Antibody mutations at the surface of a MoaD/ThiS family protein

The target is a MoaD/ThiS family protein from Nitrososphaerota, possibly a single domain of it: MMAVHEDSMIKVSVDYVALIADLMSKHREIIELPRGSSVKDLINKLVARSNGLKDILQEIGVIVIVNGLSSKSNKVLNDGDKVVLLPPASGG

The starting antibody Fv, with its heavy chain (HC) and light chain (LC) each numbered sequentially: VH: EVQLVESGGGLVQPGGSLRLSCAASGYDIDENRLHWVRQAPGKGLEWVGMIFELDGDIRFNPNFKDRFTISADTSKNTAYLQMNSLRAEDTAVYYCATPYLGYVGFGYWGQGTLVTVSS VL: DIQMTQSPSSLSASVGDRVTITCKSSQSLLFKYINKDRPAWYQQKPGKAPKLLIYWATSLSSGVPSRFSGSGSGTDFTLTISSLQPEDFATYYCQQSYYGVATFGQGTKVEIK

Modelled complex:
């Protein structure tokens, strides 16, 4: 019988860039998510922990890169995935 | 190159329904907020609502209350405006628009689609 | 709800004139995380979609002539055309976006005198 708790969770690495790192007060963290979680699920988990990130998302958006590639909101994340959050490119 | 193209406008009787489409190309629609804006003949711009698929947020101008809904199909890179219980005052050109990433202003606009509500 | 009050509703001007359009919001439009004010300004010609002129209150959109400028902060914002050209006769709108909700001013029609 497989261990339900370990098999039911994944861990993803999240790097925060520029303004996002300032809002999160860190450059990187490991986030635990239920298996089958999507990019949207990750974003909602992070927004729940940071009003600053929520505000940025709602006002200017956030770019999400998974394993070096632009990702759709419904992309399913896998254990060990590397996610990067950065602000959109904008003029000064 | 980013392009937005509205379709689905036309003549409809009061009380009727119509679904507008906004087909996007040159970017993924769930990367940014997508807005609907309308303009009645000879009038100013009126914001209708917005969808952001990244976090599932949907917002509406209170003037449209429960008559309009906004959705998206990310597999088709298309957003929709469903309009129900249409009234003569809903006669307008309907635009979809999206900001440049990182901006608050709408840098990309479609050409608009005309909705005419009359008997 | 944030309201935007734009003035004047219309104006008549000659080529070469300096034109000023104002927009007031019912509350501060400062976006604290980057210390920039939210308003944008648009130009619209008949039968065309609006064209973004100014974003973040003062930043000129790509391809927009330098005679256009935005100024102001907090609740009071101004679009200035330093020397009006024939192609500038149009309707102008201010706009705010406040956490996903947008509001447009009522517009200012700039007409040839």
């Amino acid at each position: 019988m497989m261990a339900v708790h370990e098999d039911s969770m994944i861990k993803v690495s999240v790097d925060y860039v520029a303004l996002i790192a300032d809002l999160m007060s860190k450059h990187r963290e490991i986030i635990e998510l239920p298996r089958g979680s999507s990019v949207k699920d990750l974003i909602n988990k992070l927004v729940a922990r940071s009003n600053g990130l929520k505000d940025i998302l709602q006002e200017i958006g956030v770019i999400v890169i998974v394993n070096g590639l632009s990702s759709k909101s419904n992309k399913v994340l896998n254990d060990g995935d590397k996610v990067v959050l950065l602000p959109p490119a904008s003029g000064g | 190159e980013v392009q937005l193209v509205e379709s689905g406008g036309g003549l409809v009787q009061p009380g009727g329904s119509l679904r507008l489409s906004c087909a996007a190309s040159g970017y993924d629609i769930d990367e940014n907020r997508l807005h609907w804006v309308r303009q009645a003949p000879g009038k100013g711009l009126e914001w209708v609502g917005m969808i952001f698929e990244l976090d599932g947020d949907i917002r509406f101008n209170p003037n449209f209350k429960d008559r309009f809904t906004i959705s998206a199909d990310t597999s088709k890179n298309t957003a929709y405006l469903q309009m129900n219980s249409l009234r003569a005052e809903d006669t307008a050109v309907y635009y979809c628009a999206t900001p440049y990433l990182g901006y608050v202003g709408f840098g990309y606009w479609g050409q608009g689609t005309l909705v005419t509500v009359s008997s | 709800d944030i309201q935007m009050t734009q003035s004047p509703s219309s104006l008549s001007a000659s080529v070469g004139d300096r034109v000023t359009i104002t927009c007031k919001s019912s509350q501060s439009l400062l976006f604290k995380y980057i210390n920039k004010d939210r308003p944008a300004w648009y130009q619209q010609k008949p039968g065309k979609a609006p064209k973004l002129l100014i974003y973040w209150a003062t930043s000129l959109s790509s391809g927009v002539p330098s005679r256009f400028s935005g100024s102001g902060s907090g609740t009071d914002f101004t679009l200035t055309i330093s020397s009006l050209q024939p192609e500038d006769f149009a309707t102008y709108y201010c706009q705010q976006s406040y956490y996903g909700v947008a509001t447009f001013g009522q517009g200012t029609k700039v007409e040839i005198k």

All structures and binding effects here are model predictions, not experimental findings.

Problem: What does LC Y99→G, in CDR-L3, do to the starting design?

Solution: It is expected to help, and this variant becomes the incumbent. The tyrosine packed against target D55 and Q58. Glycine gives that up but keeps the backbone hydrogen bond to target E59, while HC R33 gains one to the backbone of target Q58. Removing the ring may let neighbouring loops settle against this helix.

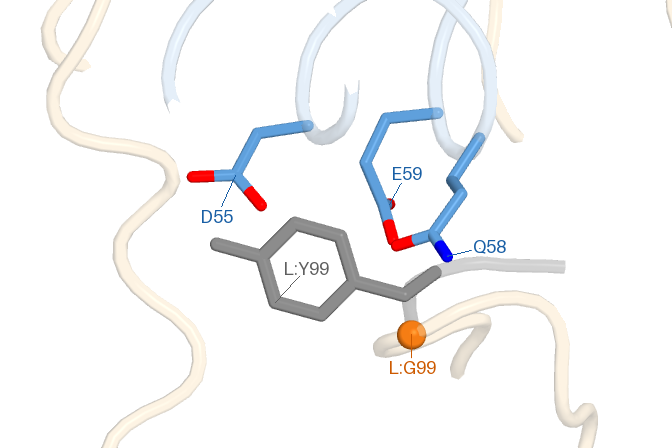
LC Y99→G beside target D55, Q58 and E59, with the old side chain gray, the new one orange and target residues blue. Here and below, any dashes link polar atoms that lie close in one sampled model; the description keeps to bonds found in a majority of the models.

Problem: How does HC R33→K, in CDR-H1, compare with the incumbent?

Solution: The modelled interaction is about the same, so arginine stays. It hydrogen bonds to the backbone of target Q58 and E59 and packs on Q58 and I60. Lysine bonds to the backbone of target L57 and Q58 instead. Either long, positive side chain seems able to serve these carbonyls.

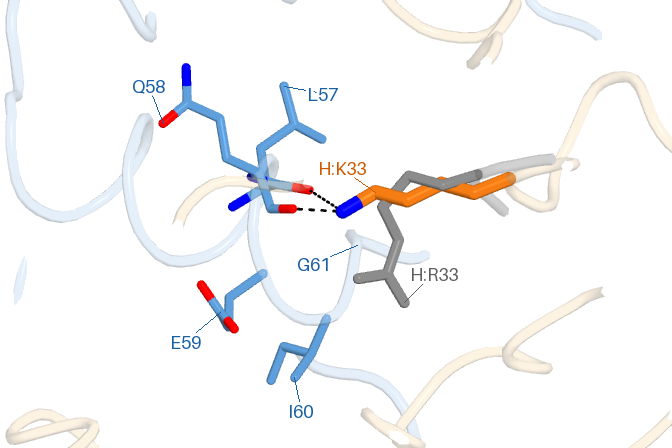
HC R33→K with target L57 through G61.

Problem: What follows from LC G100→N, in CDR-L3?

Solution: The modelled interaction gets weaker, and glycine is retained. It only grazed target Q58 and E59, whereas asparagine packs against Q58. The added contact does not explain the loss; the loop may need glycine's flexibility.

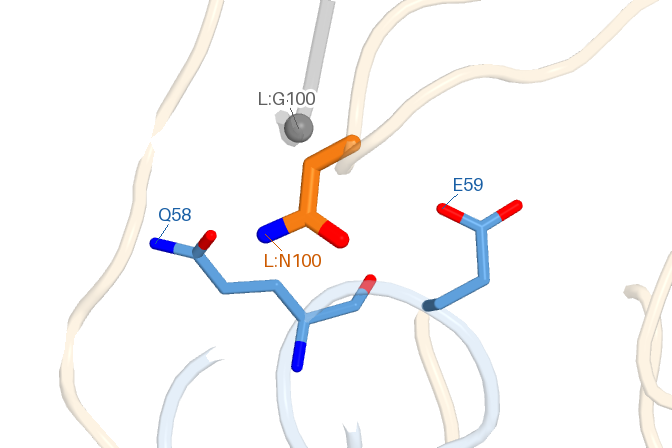
LC G100→N near target Q58 and E59.

Problem: What is the effect of reversing a CDR-H1 charge with HC D28→K?

Solution: This mutation is expected to hurt and is dropped. Aspartate formed a salt bridge with target K72, which lysine trades for a hydrogen bond to the backbone of target S70. An acid is probably the better partner for that positive residue.

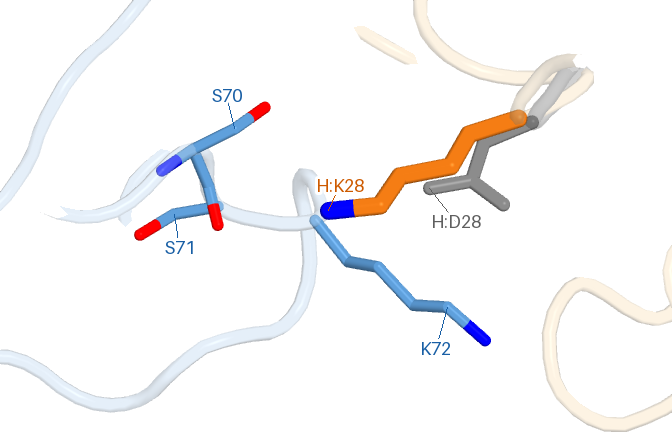
HC D28→K beside target S70, S71 and K72.

Problem: How does HC G102→L fare in CDR-H3?

Solution: The modelled interaction weakens, leaving the incumbent in place. Glycine made a backbone-to-backbone hydrogen bond with target I60. Leucine loses it and packs on target G91, while HC Y103 picks up contacts with target I60 and P88. The extra bulk appears to rearrange the loop unfavorably.

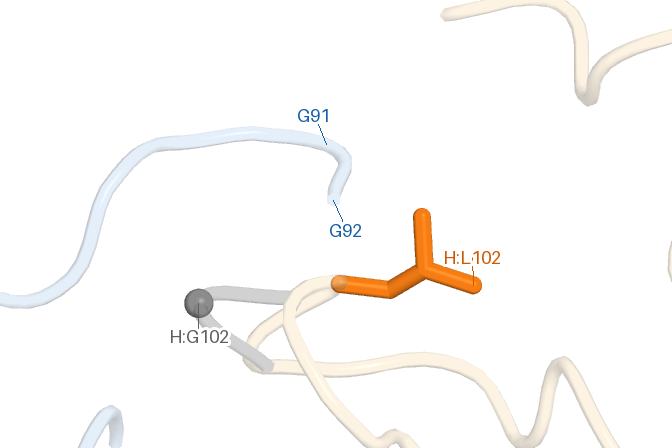
HC G102→L near target G91 and G92, with the old binder laid onto the new pose.

Problem: What happens with LC K36→Y, in CDR-L1?

Solution: It is expected to hurt badly and is discarded. Lysine merely brushed G92, the last residue of the target sequence, yet with tyrosine the complex cannot be placed reliably. So faint a contact does not account for the result.

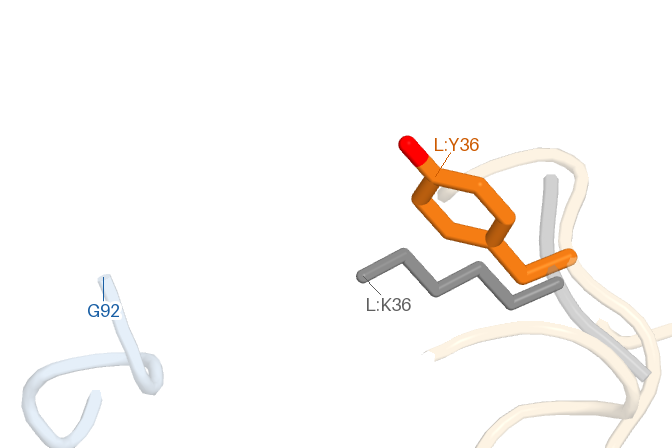
LC K36→Y with target G92.

Problem: What does the pair HC R33→Y/D57→S do?

Solution: The modelled interaction gets much weaker, and neither mutation is kept. No dependable arrangement of the complex emerges. HC R33 had hydrogen bonded to the target backbone, while HC D57, in CDR-H2, scarcely reached target Q58. Losing arginine is the likelier cause, but the two effects cannot be separated.

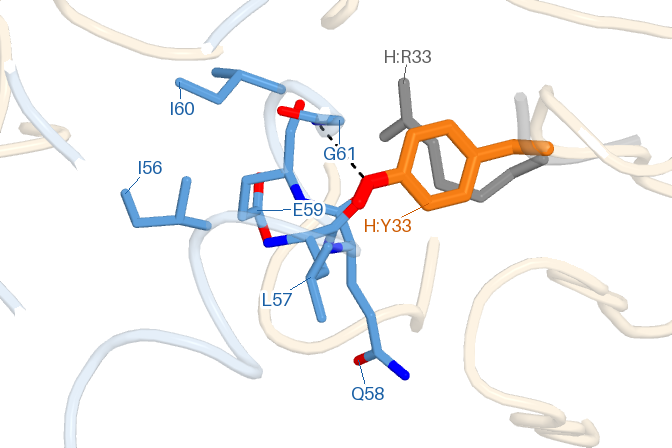
HC R33→Y with target I56 through G61.

Problem: How does LC Y33→Q, in CDR-L1, affect the interface?

Solution: It is expected to hurt, so tyrosine remains. The ring packed on target L23, G52, D55 and I56. Glutamine preserves the L23 contact and the hydrogen bond to target D55 but loses the other packing. This suggests that the ring's broad surface matters beyond its hydroxyl.

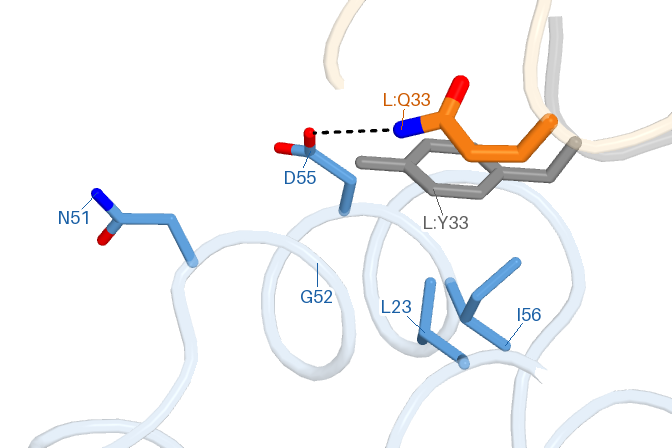
LC Y33→Q among target L23, G52, D55 and I56.

Problem: And LC F31→L, in the same loop?

Solution: A much weaker modelled interaction rules this variant out. Phenylalanine lay across target D55, I56 and E59, and leucine packs only on E59. Although also hydrophobic, it apparently lacks the reach and flat face to cover this stretch of helix.

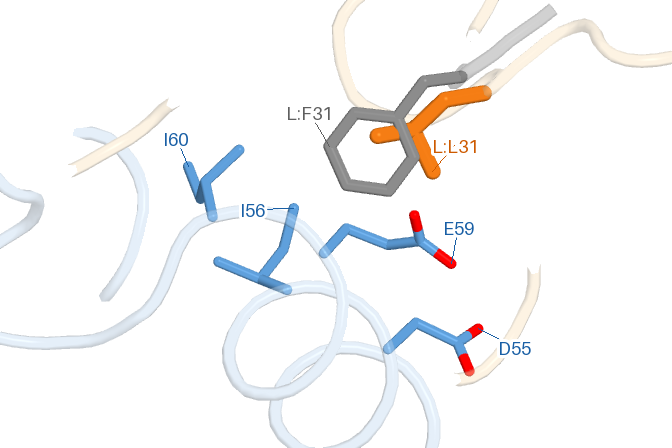
LC F31→L against target D55, I56, E59 and I60.

Problem: What comes of HC D55→L/G56→N, in CDR-H2?

Solution: The modelled interaction gets stronger, making this the new incumbent. HC D55 had a backbone hydrogen bond to target N44, and leucine instead packs on target L57. HC G56 hardly met target K40, whereas asparagine hydrogen bonds to it. Both pairings make chemical sense, one nonpolar and one polar, but neither mutation can be credited alone.

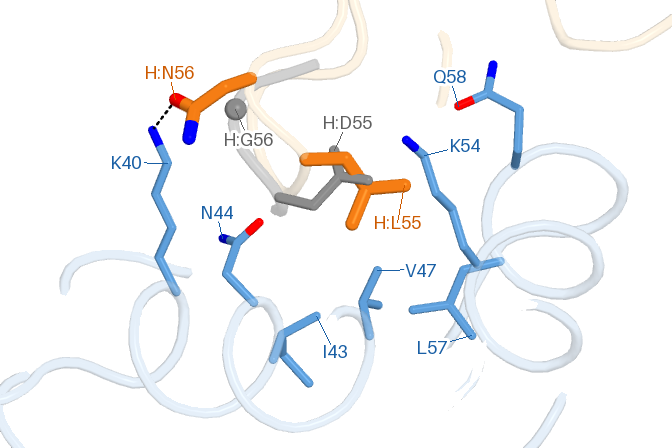
HC D55→L/G56→N near target K40, N44 and L57.

Problem: What does HC E53→L change in that loop?

Solution: It is expected to make little difference, and glutamate stays. Leucine gives up the salt bridge to target K40 but retains the backbone hydrogen bond to it. The salt bridge may be worth little, as is common for charge pairs exposed to water.

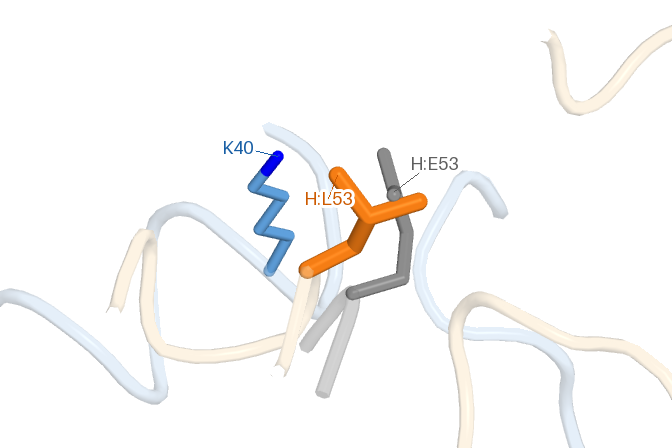
HC E53→L beside target K40.

Problem: How do the CDR-H2 mutations HC F52→Y/L54→E fare together?

Solution: They are expected to hurt greatly, and the incumbent stands. HC F52 packed on target Q58, which tyrosine only skims. Glutamate keeps HC L54's backbone bond to target N44, but packs on target S73 in place of I43. A charge beside that hydrophobic residue could be costly, though the tyrosine may share the blame.

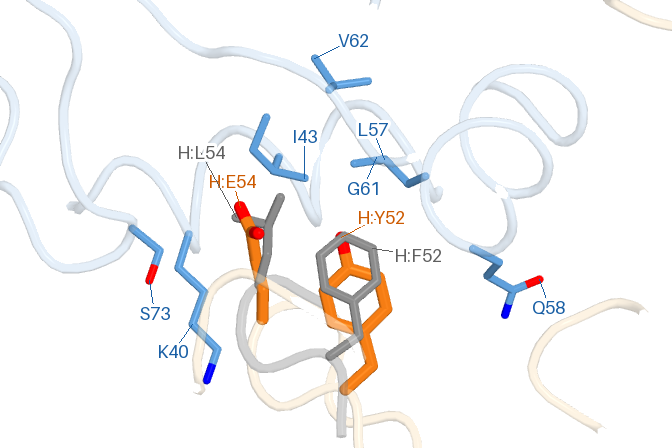
HC F52→Y/L54→E among target I43, Q58 and S73.

Problem: What about HC E31→T, in CDR-H1?

Solution: This mutation is expected to help and joins the incumbent. Glutamate made only glancing contact with target S71, K72 and S73. Threonine packs on K72 and S73, and HC L54 now meets target S73 too. The short, branched side chain seems to fit this loop better, even though hydrogen bonds from HC G102 and LC Y33 disappear.

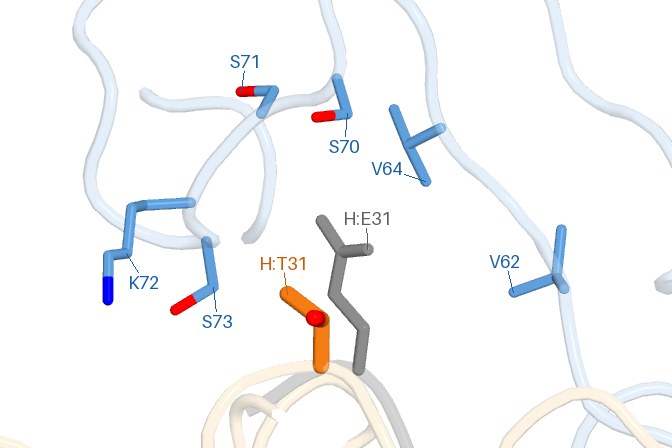
HC E31→T beside target S71, K72 and S73.

Problem: What happens next door with HC D30→N?

Solution: The modelled interaction becomes weaker, so aspartate is kept. It packed on target S73 and hydrogen bonded to both its backbone and side chain. Asparagine is barely in contact, and HC D28 also loses its salt bridge to target K72. With the shapes so similar, the carboxylate is probably what matters.

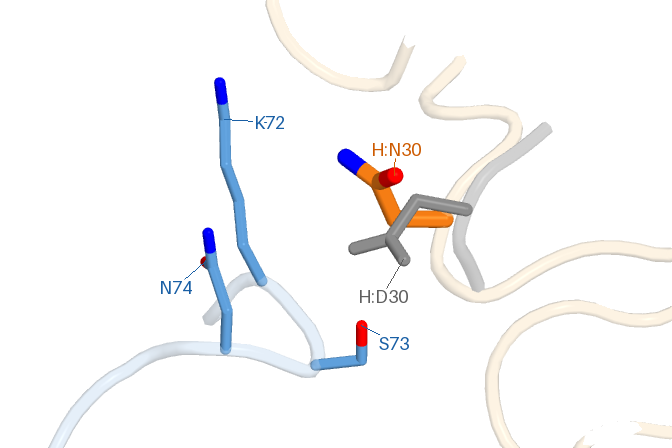
HC D30→N near target K72, S73 and N74.

Problem: What is the result of HC D30→N/L101→F, which adds a CDR-H3 mutation?

Solution: This pair is expected to hurt and is set aside. The bonds to target S73 and the salt bridge to target K72 vanish again. Phenylalanine packs on target P88, which leucine only brushed, but that evidently does not make up the loss.

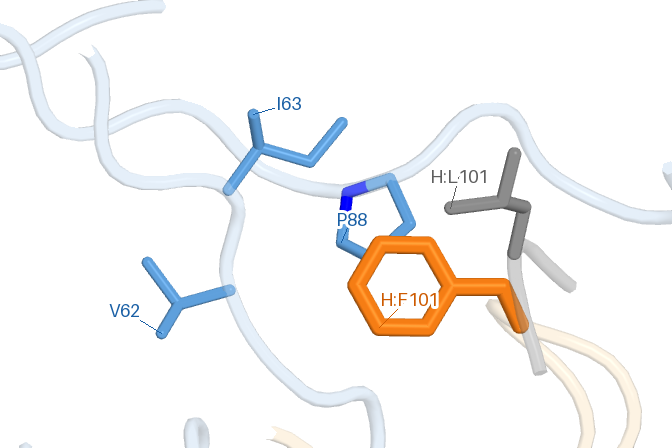
HC L101→F near target V62, I63 and P88.

Problem: How does the combination HC E53→K/LC F31→Y compare?

Solution: The modelled interaction gets far weaker, and neither is adopted. Lysine keeps the backbone bond to target K40 but replaces the salt bridge with a like charge. Tyrosine still packs on target I56 and E59, adds packing and a hydrogen bond at target D55, and loses target I60. Repulsion, a poorly accommodated hydroxyl or both could be responsible.

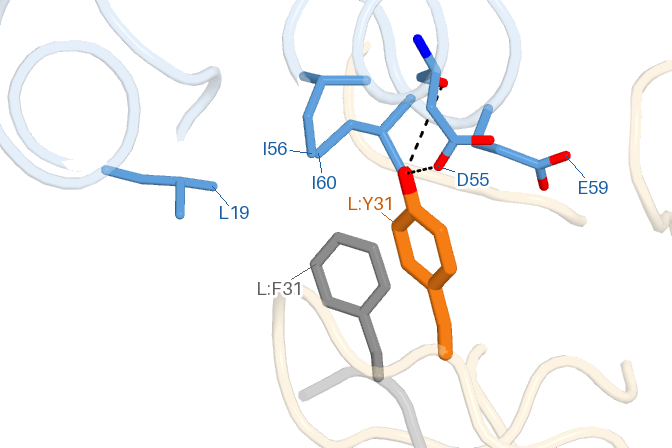
LC F31→Y with target D55, I56, E59 and I60.

Problem: What does HC L101→F/V104→N do in CDR-H3?

Solution: The modelled interaction is essentially unchanged, and the incumbent is retained. Here phenylalanine, like leucine, only grazes target P88 and A89. Valine lightly touched target E59, and asparagine finds no lasting partner. Both positions appear peripheral in this design.

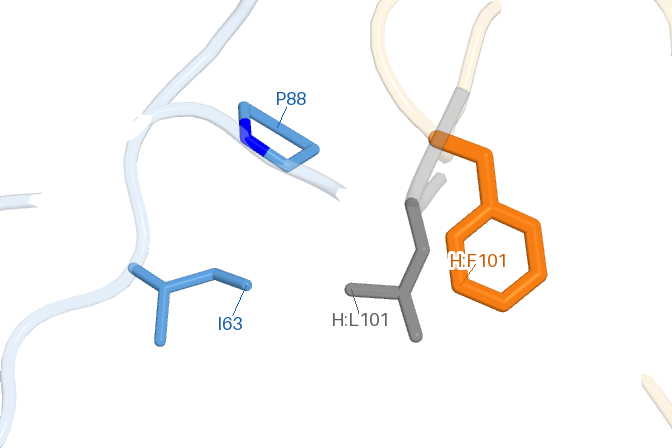
HC L101→F near target I63 and P88.

The best design overall carries LC Y99→G and HC E31→T/D55→L/G56→N. Its modelled interaction is much stronger than the starting design's, and its interface is predicted with confidence.

Final sequence: VH: EVQLVESGGGLVQPGGSLRLSCAASGYDIDTNRLHWVRQAPGKGLEWVGMIFELLNDIRFNPNFKDRFTISADTSKNTAYLQMNSLRAEDTAVYYCATPYLGYVGFGYWGQGTLVTVSS VL: DIQMTQSPSSLSASVGDRVTITCKSSQSLLFKYINKDRPAWYQQKPGKAPKLLIYWATSLSSGVPSRFSGSGSGTDFTLTISSLQPEDFATYYCQQSYGGVATFGQGTKVEIK

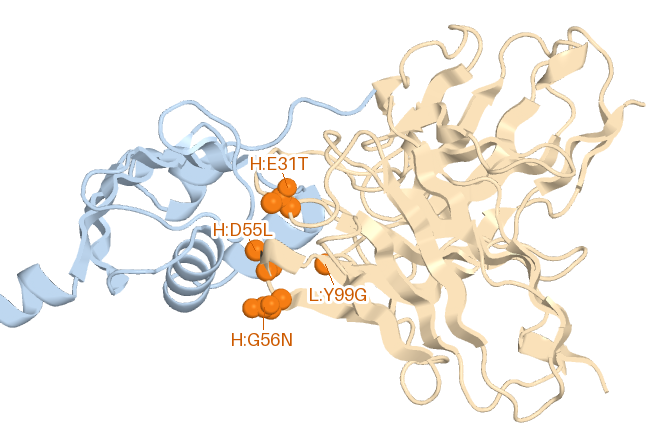
The whole final complex, with the target pale blue, the binder pale orange and side chains that differ from the start as orange spheres.

What does this target want from a binder? Around its helical stretch from K54 to I60, the predictions favor aromatic cover: LC F31 on target I56, E59 and I60, and LC Y33 on target L19, L23 and I56. They also favor a long, positive side chain at HC 33 to meet the target backbone, and glycine at LC 99, LC 100 and HC 102. In the final model, LC R38 and HC R59 pair with target E59 and D55, LC W56 covers target I60, and HC Y103 lies along target P87 to A89, though none of these was mutated.

At the target's K72 and S73 loop, the predictions favor aspartates at HC 28 and 30 with a compact threonine at HC 31. In CDR-H2 they favor leucines at HC 54 and 55, facing target I43 and L57, and asparagine at HC 56 for target K40, although these were only tested in paired mutations.

The predictions argue against replacing the CDR-L1 rings with smaller side chains, removing the CDR-H1 aspartates' charge, enlarging the favored glycines or putting tyrosine at LC 36. More tentatively, they discourage an acid beside target I43 or a lysine facing target K40.